Side-chain edits in a minibinder against a PepSY domain-containing protein

The starting design was a minibinder of 67 residues, with four strands and two helices, modelled against a PepSY domain-containing protein from Rhodobacterales. It paired its strands with the target's strands and laid side chains against a neighbouring target helix. All structures and effects on binding here were computed, not measured, with each outcome reflecting how a prediction judged the interface.

The target sequence, possibly a single domain of the protein: MSEVSKTDSGFVVEAAAIARAFKITEEQVREEMRNGLISSRSESGAGEDEGRWRMTFYRADRAFRLVVDAEGEVLSRGSFPVTPRSRSVRRD

The starting design: PPPVIRQERETAEERRRRGADPNWRRKRTLLMYEPRRGRIYIAQLPPDASPAEIRRAIRRMLREAAQ

Backbone model:
């Protein structure tokens, strides 16, 4: 069962994987992507990580990260706490 | 329901931090949530992609989602 597939433009990720990572519904994933509460960053690897891609999804104080190769194989996955940007300076 | 499309933009803080992790290069990211199949399409573009390049990437993503 693959969470990720390769396309000509990049990658496809099952929304259910994101929903499980953040413990929300797929409907919530859609809405929070629409309104920017879920954001993402994509990176390409260099040096020892050449030929790999890193995709990170951010929601509140959590992140979910996938590292994949050019064939769409998931080389690693994980969730971890992060400091929200607006809250890293202030604790409100 | 229509797909949700977002263009992820680099913040000013992130721009100042470019190169802090030398093994990982940031890309411009387009996200499309396609609700009929519950899939998130991710297109990666150069950070300086033009509006025309972005439009072409969106059209390509829509074609891929229709397959």
């Amino acid at each position: 069962m693959s969470e990720v597939s390769k396309t000509d433009s990049g990658f496809v990720v099952e929304a259910a994987a994101i929903a499980r990572a953040f413990k929300i519904t797929e409907e919530q994933v859609r809405e929070e992507m629409r309104n920017g509460l879920i954001s993402s960053r994509s990176e390409s690897g260099a040096g020892e990580d050449e030929g790999r891609w890193r995709m990170t999804f951010y929601r509140a104080d959590r992140a979910f990260r996938l590292v994949v190769d050019a064939e769409g194989e998931v080389l690693s996955r994980g969730s971890f706490p992060v400091t929200p940007r607006s809250r890293s300076v202030r604790r409100d | 329901p229509p797909p949700v499309i977002r263009q992820e933009r680099e913040t000013a803080e992130e721009r100042r931090r470019r190169g802090a992790d030398p093994n990982w290069r940031r890309k411009r990211t387009l996200l499309m949530y396609e609700p009929r199949r519950g899939r998130i399409y991710i297109a990666q573009l150069p950070p300086d992609a033009s509006p025309a390049e972005i439009r072409r990437a969106i059209r390509r993503m829509l074609r891929e989602a229709a397959q």

On one side, binder G38, I40 and I42 in the fourth strand made backbone hydrogen bonds with target A15, V13 and F11. On the other, binder N23, R25 and K27 paired with target A46, S44 and S42. Binder V4, L31 and Y33 rested against the target helix around R30 and M33, while binder E8 and E14 formed salt bridges with target R41.

The first edit, E13→N in the binder's first helix, was predicted to be neutral. The glutamate had only grazed target R85, and the shorter, uncharged asparagine held no stable contact. That peripheral charge apparently contributed little, and the starting design stayed in place.

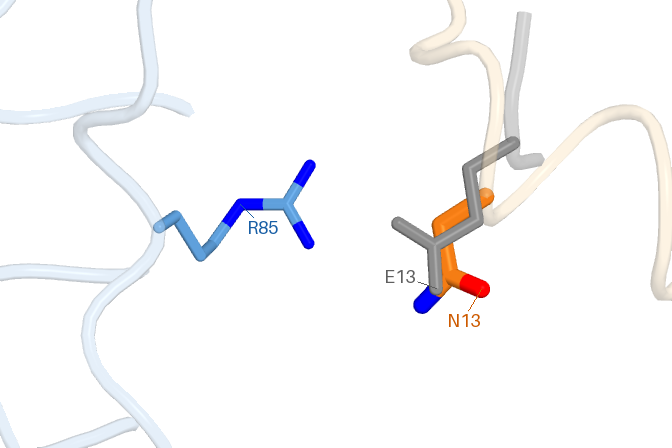
E13→N beside target R85, with the old side chain in gray, the new one in orange and the target residue in blue. Here and below, any dashes link polar atoms that lie close in one sampled model; only those that persist from model to model count as bonds in the text.

With D21→G, in a binder loop, the modelled interface was essentially as good as before, and the edit was not kept. The aspartate had brushed target R54, whereas glycine made no lasting contact. Opposite charges can attract, but this pair was probably too loosely associated to matter.

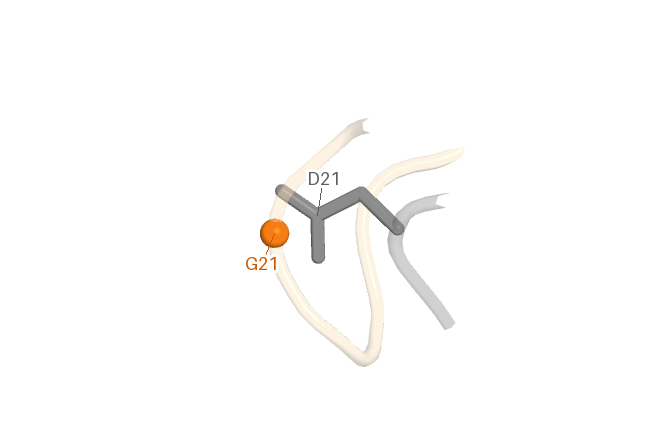
D21→G, with the old binder laid onto the new pose and no target residue near enough to draw.

Y33→K, in the third strand, was predicted to be strongly deleterious. The tyrosine had packed against target A15, V29, R30 and M33 and hydrogen-bonded to the backbone of target E26. Lysine gave all of that up and lay against target R34 instead. A flexible, charged chain is probably a poor substitute for a ring that covers a largely nonpolar patch and offers a hydroxyl at its tip. Tyrosine stayed.

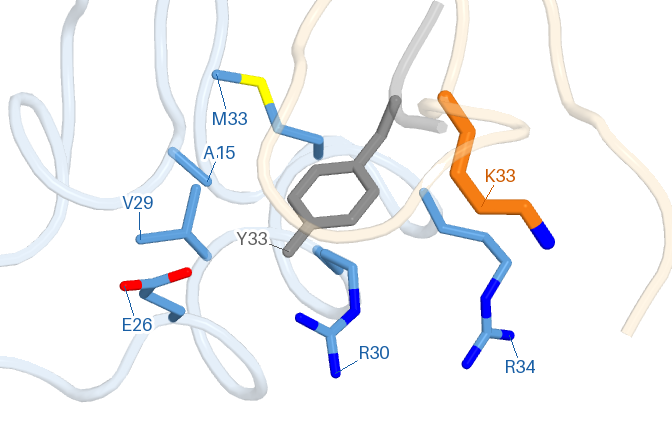
Y33→K among target A15, E26, V29, R30, M33 and R34.

The next design carried G38→L in the fourth strand, and its modelled interface deteriorated sharply. The backbone bond to target A15 survived, and leucine added packing against target R30, but binder P2 and V4 lost their hold on that arginine. The new bulk may have displaced them, or the backbone may need a shape that glycine adopts more easily. The edit was dropped.

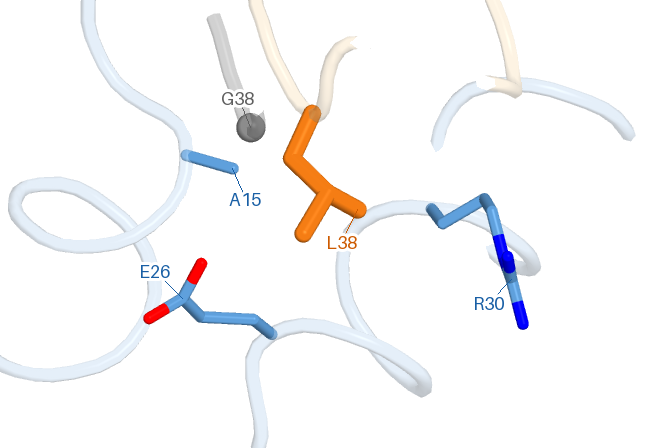
G38→L with target A15, E26 and R30.

Further along that strand, I40→W was expected to reduce affinity and was set aside. Isoleucine had fitted against target A15, I18 and M33. Tryptophan preserved the backbone bond to target V13 but packed only against M33, and binder P2 and V4 again let go of target R30. The broad indole ring seems to have been the wrong shape for this hydrophobic site.

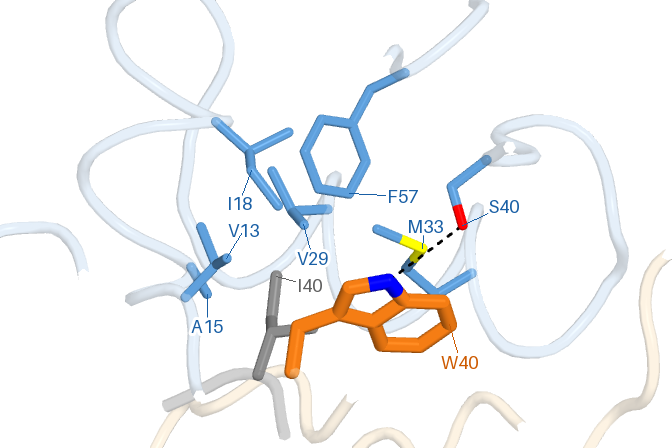
I40→W among target V13, A15, I18, V29, M33, S40 and F57.

I42→M, also in the fourth strand, left predicted binding about the same. Methionine retained the backbone bond to target F11 and the packing against target M55, and it reached target F57 as well. Elsewhere some packing disappeared, including that of binder I40 against target I18. Either nonpolar side chain appeared to suit the site, and isoleucine remained.

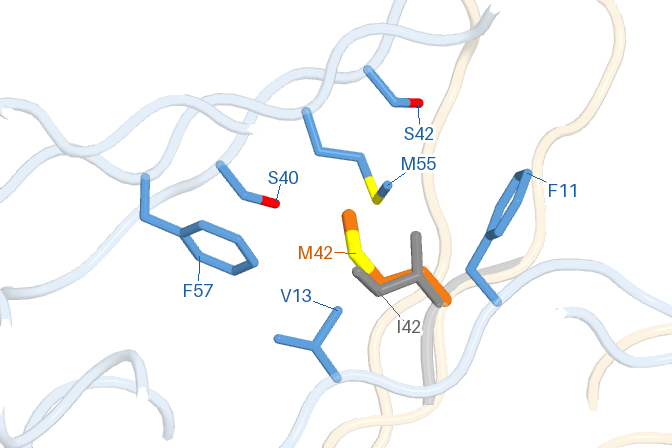
I42→M with nearby target residues, including F11, M55 and F57.

In the first strand, V4→I was predicted to be neutral. Both residues lay against target R30 and R34, so the extra carbon found no new partner. The bond from binder P2 to target R30 vanished here too, which suggests that its loss alone did not explain the earlier setbacks. The starting design was still the best design so far.

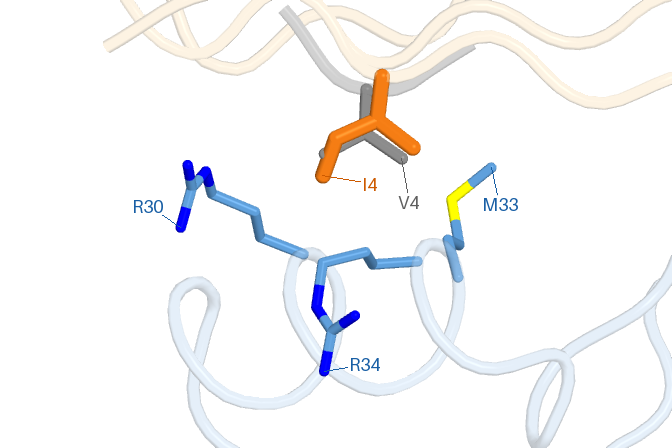
V4→I against target R30, M33 and R34.

R28→L, in the third strand, was predicted to be beneficial and gave the new best design so far. Neither residue had a steady contact with the target. Elsewhere, binder V4 gained packing against target M33 and binder R26 against target E43, while binder R6 moved its hydrogen bond from the backbone of target M33 to that of R34. Binder E8 lost its bond to target S40. Leucine may have helped indirectly by settling the binder's own sheet, and it was carried forward.

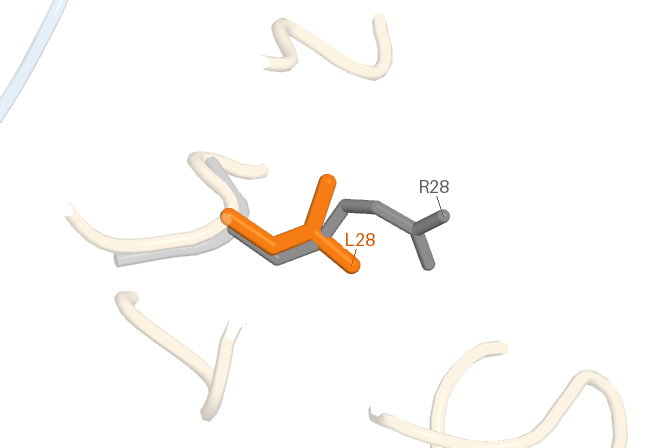
R28→L, with no target residue close enough to be shown.

On that background, E8→V in the first strand made the modelled interface deteriorate. Glutamate had rested against target S39 and formed a salt bridge with target R41. Valine touched R41 but could not pair with its charge, and the backbone of binder R9 also lost a hydrogen bond to it. This arginine appears to prefer an acidic partner, and glutamate was retained.

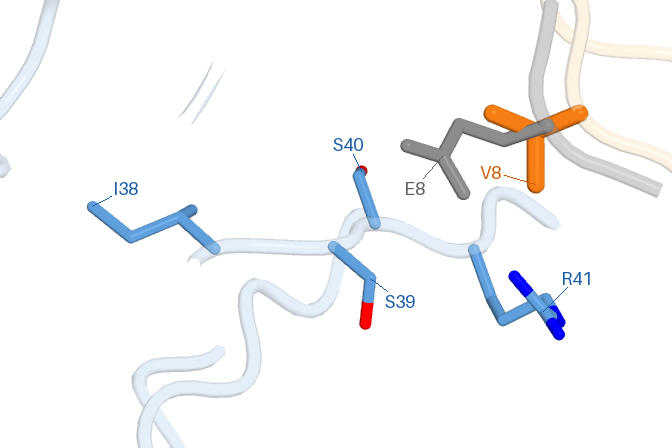
E8→V beside target I38, S39, S40 and R41.

R60→V, in the second helix, was expected to leave affinity much as it was. The long, charged arginine and the small, nonpolar valine each only skimmed target S9, so there was probably little to gain or lose. The edit was not adopted.

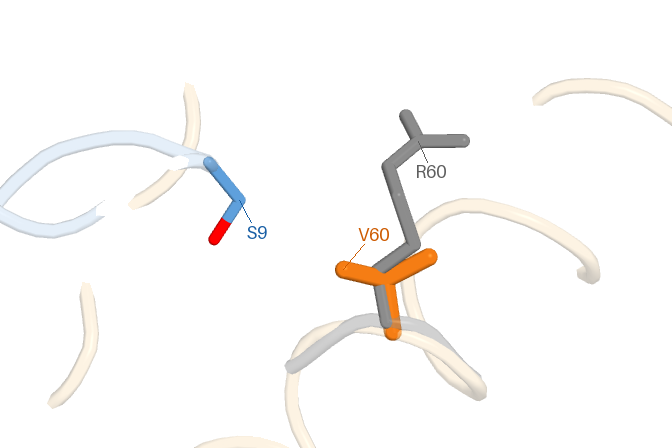
R60→V near target S9.

Then came T29→Y in the third strand, which was expected to reduce affinity greatly. Threonine had packed against target S42 and hydrogen-bonded to its backbone and side chain. Tyrosine spread its packing and hydrogen bonds across target S40, R41 and S42, while binder R9 lost its bond to R41 and binder Q44 its packing against S42. A wider reach need not mean a better fit, and the ring may have crowded the neighbouring strand pairing. Threonine stayed.

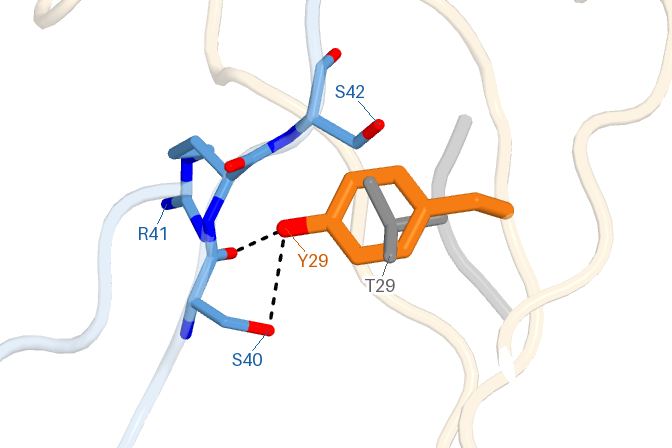
T29→Y along target S40, R41 and S42.

I40→H, back in the fourth strand, was predicted to be highly deleterious and was discarded. Its own contacts did not explain this, since histidine kept the backbone bond to target V13 and the packing against target A15, I18 and M33. Placing a polar ring among nonpolar residues may have been costly. Binder P2 and V4 also lost contact with target R30, and V4 with target M33.

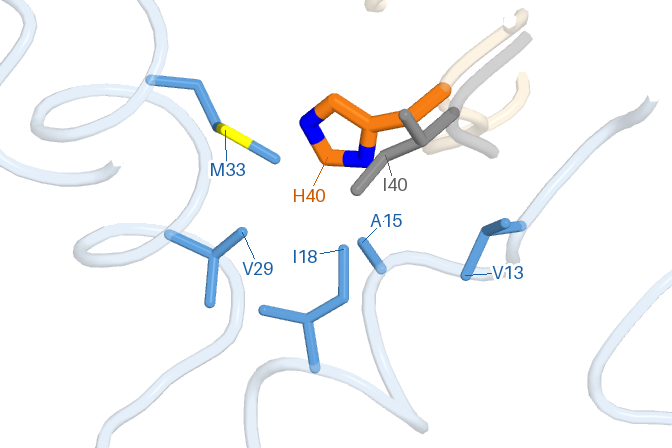
I40→H among target V13, A15, I18, V29 and M33.

With G19→P, in the loop after the first helix, the modelled interface improved. Neither residue made a persistent contact with the target, and no contacts changed elsewhere to account for the result. Proline restricts a backbone that glycine leaves flexible, so it may have steadied the approach to the second strand. The best design so far now carried R28→L + G19→P.

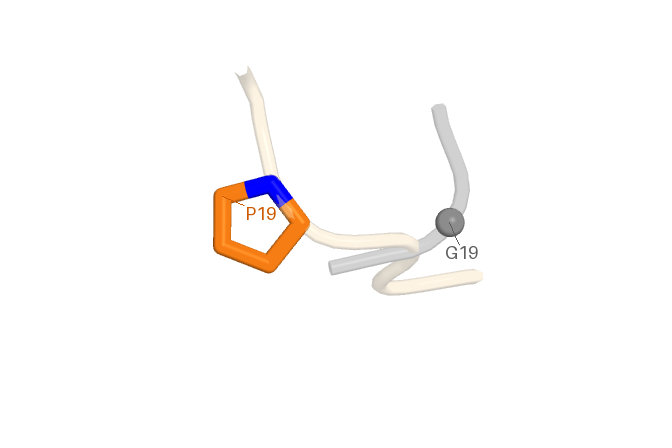
G19→P, with the old binder superimposed on the new pose and no target residue within drawing range.

Q44→H, in the fourth strand, was predicted to make no appreciable difference. Glutamine had packed against target S42 and W53 and hydrogen-bonded to W53. Histidine kept that packing, added target F11 and bonded to S42 instead. This looked like an even exchange between polar side chains, and it was not carried forward.

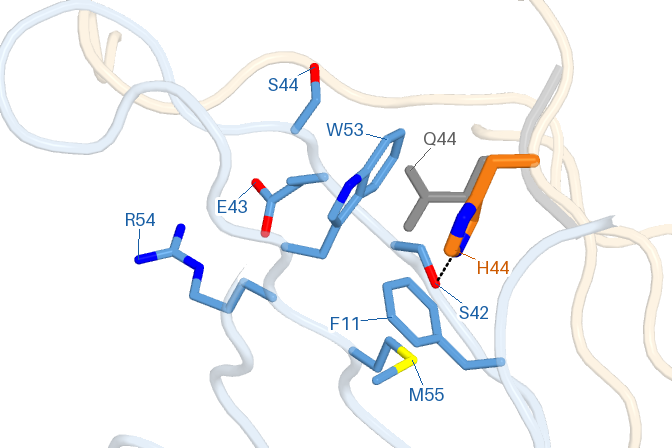
Q44→H with surrounding target residues, including F11, S42 and W53.

At the same position, Q44→P was expected to enhance affinity, and it joined the best design so far. Proline gave up the hydrogen bond and the contact with target S42, resting only against target W53. Around it, binder K27 gained packing against W53, binder I40 against target V13 and binder I42 against target F57. Binder R26 moved away from the like charge of target R41, although binder V4 lost target M33. Proline rings often sit well against aromatic faces, and this compact one may have let its neighbours settle closer.

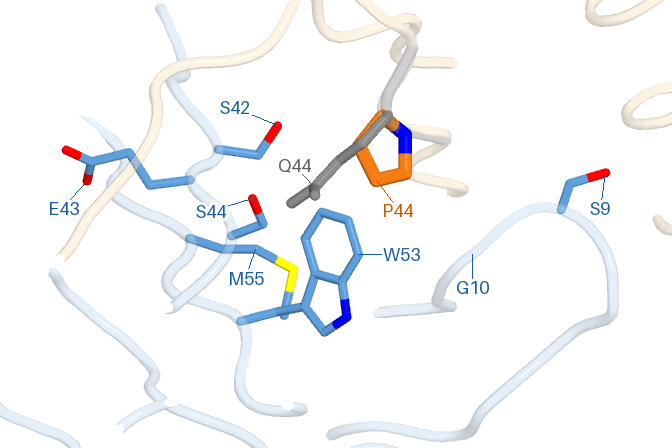
Q44→P with surrounding target residues, including S42, W53 and M55.

I40→F, made on that design, was predicted to be deleterious and was not kept. Phenylalanine held the backbone bond to target V13 and the packing against target A15, I18 and M33, trading side-chain contact with V13 for target V29. However, binder Y33 lost target A15, and binder P2 and V4 lost target R30. Even a fully nonpolar ring seemed to disturb its neighbours, which points to shape as well as hydrophobicity.

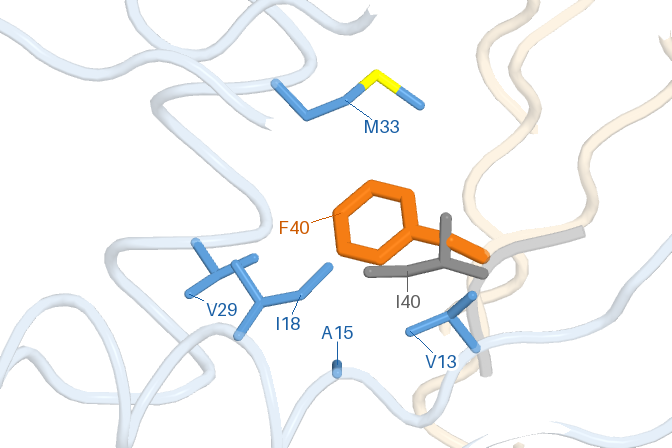
I40→F among target V13, A15, I18, V29 and M33.

The best design overall carried G19→P + R28→L + Q44→P. Its interface was modelled with confidence and was predicted to be far better than that of the starting design.

Its sequence: PPPVIRQERETAEERRRRPADPNWRRKLTLLMYEPRRGRIYIAPLPPDASPAEIRRAIRRMLREAAQ

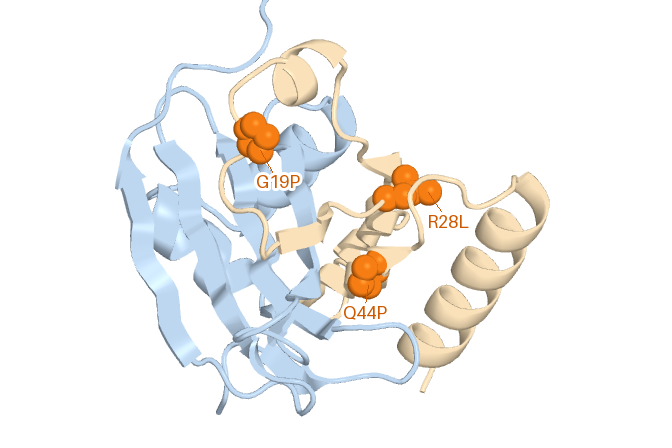
The whole final complex, with the target in pale blue, the binder in pale orange and the side chains that differ from the start as orange spheres.

Taken together, the predictions favored a binder that paired its backbone with the target along both F11 to A15 and S42 to A46. Against the nonpolar patch around target A15 and M33, they favored tyrosine at binder position 33 and the branched, aliphatic isoleucine at 40, with glycine at 38. They also preferred a small hydrogen-bonding threonine at binder position 29, facing target S42, and an acidic residue at 8, facing target R41. Binder positions 4 and 42 each accepted a similar nonpolar replacement. The broad packing of binder W24 and the salt bridges of binder E14 and R39 were present in both the starting and final designs, but were never tested by an edit.

Proline was favored at binder position 44, against target W53. So were proline at 19 and leucine at 28, which lacked steady target contacts and may have acted through the binder's own shape. The choices to avoid, by these predictions, were lysine at binder position 33, leucine at 38, tyrosine at 29, valine at 8 and an aromatic ring at 40, especially a polar one.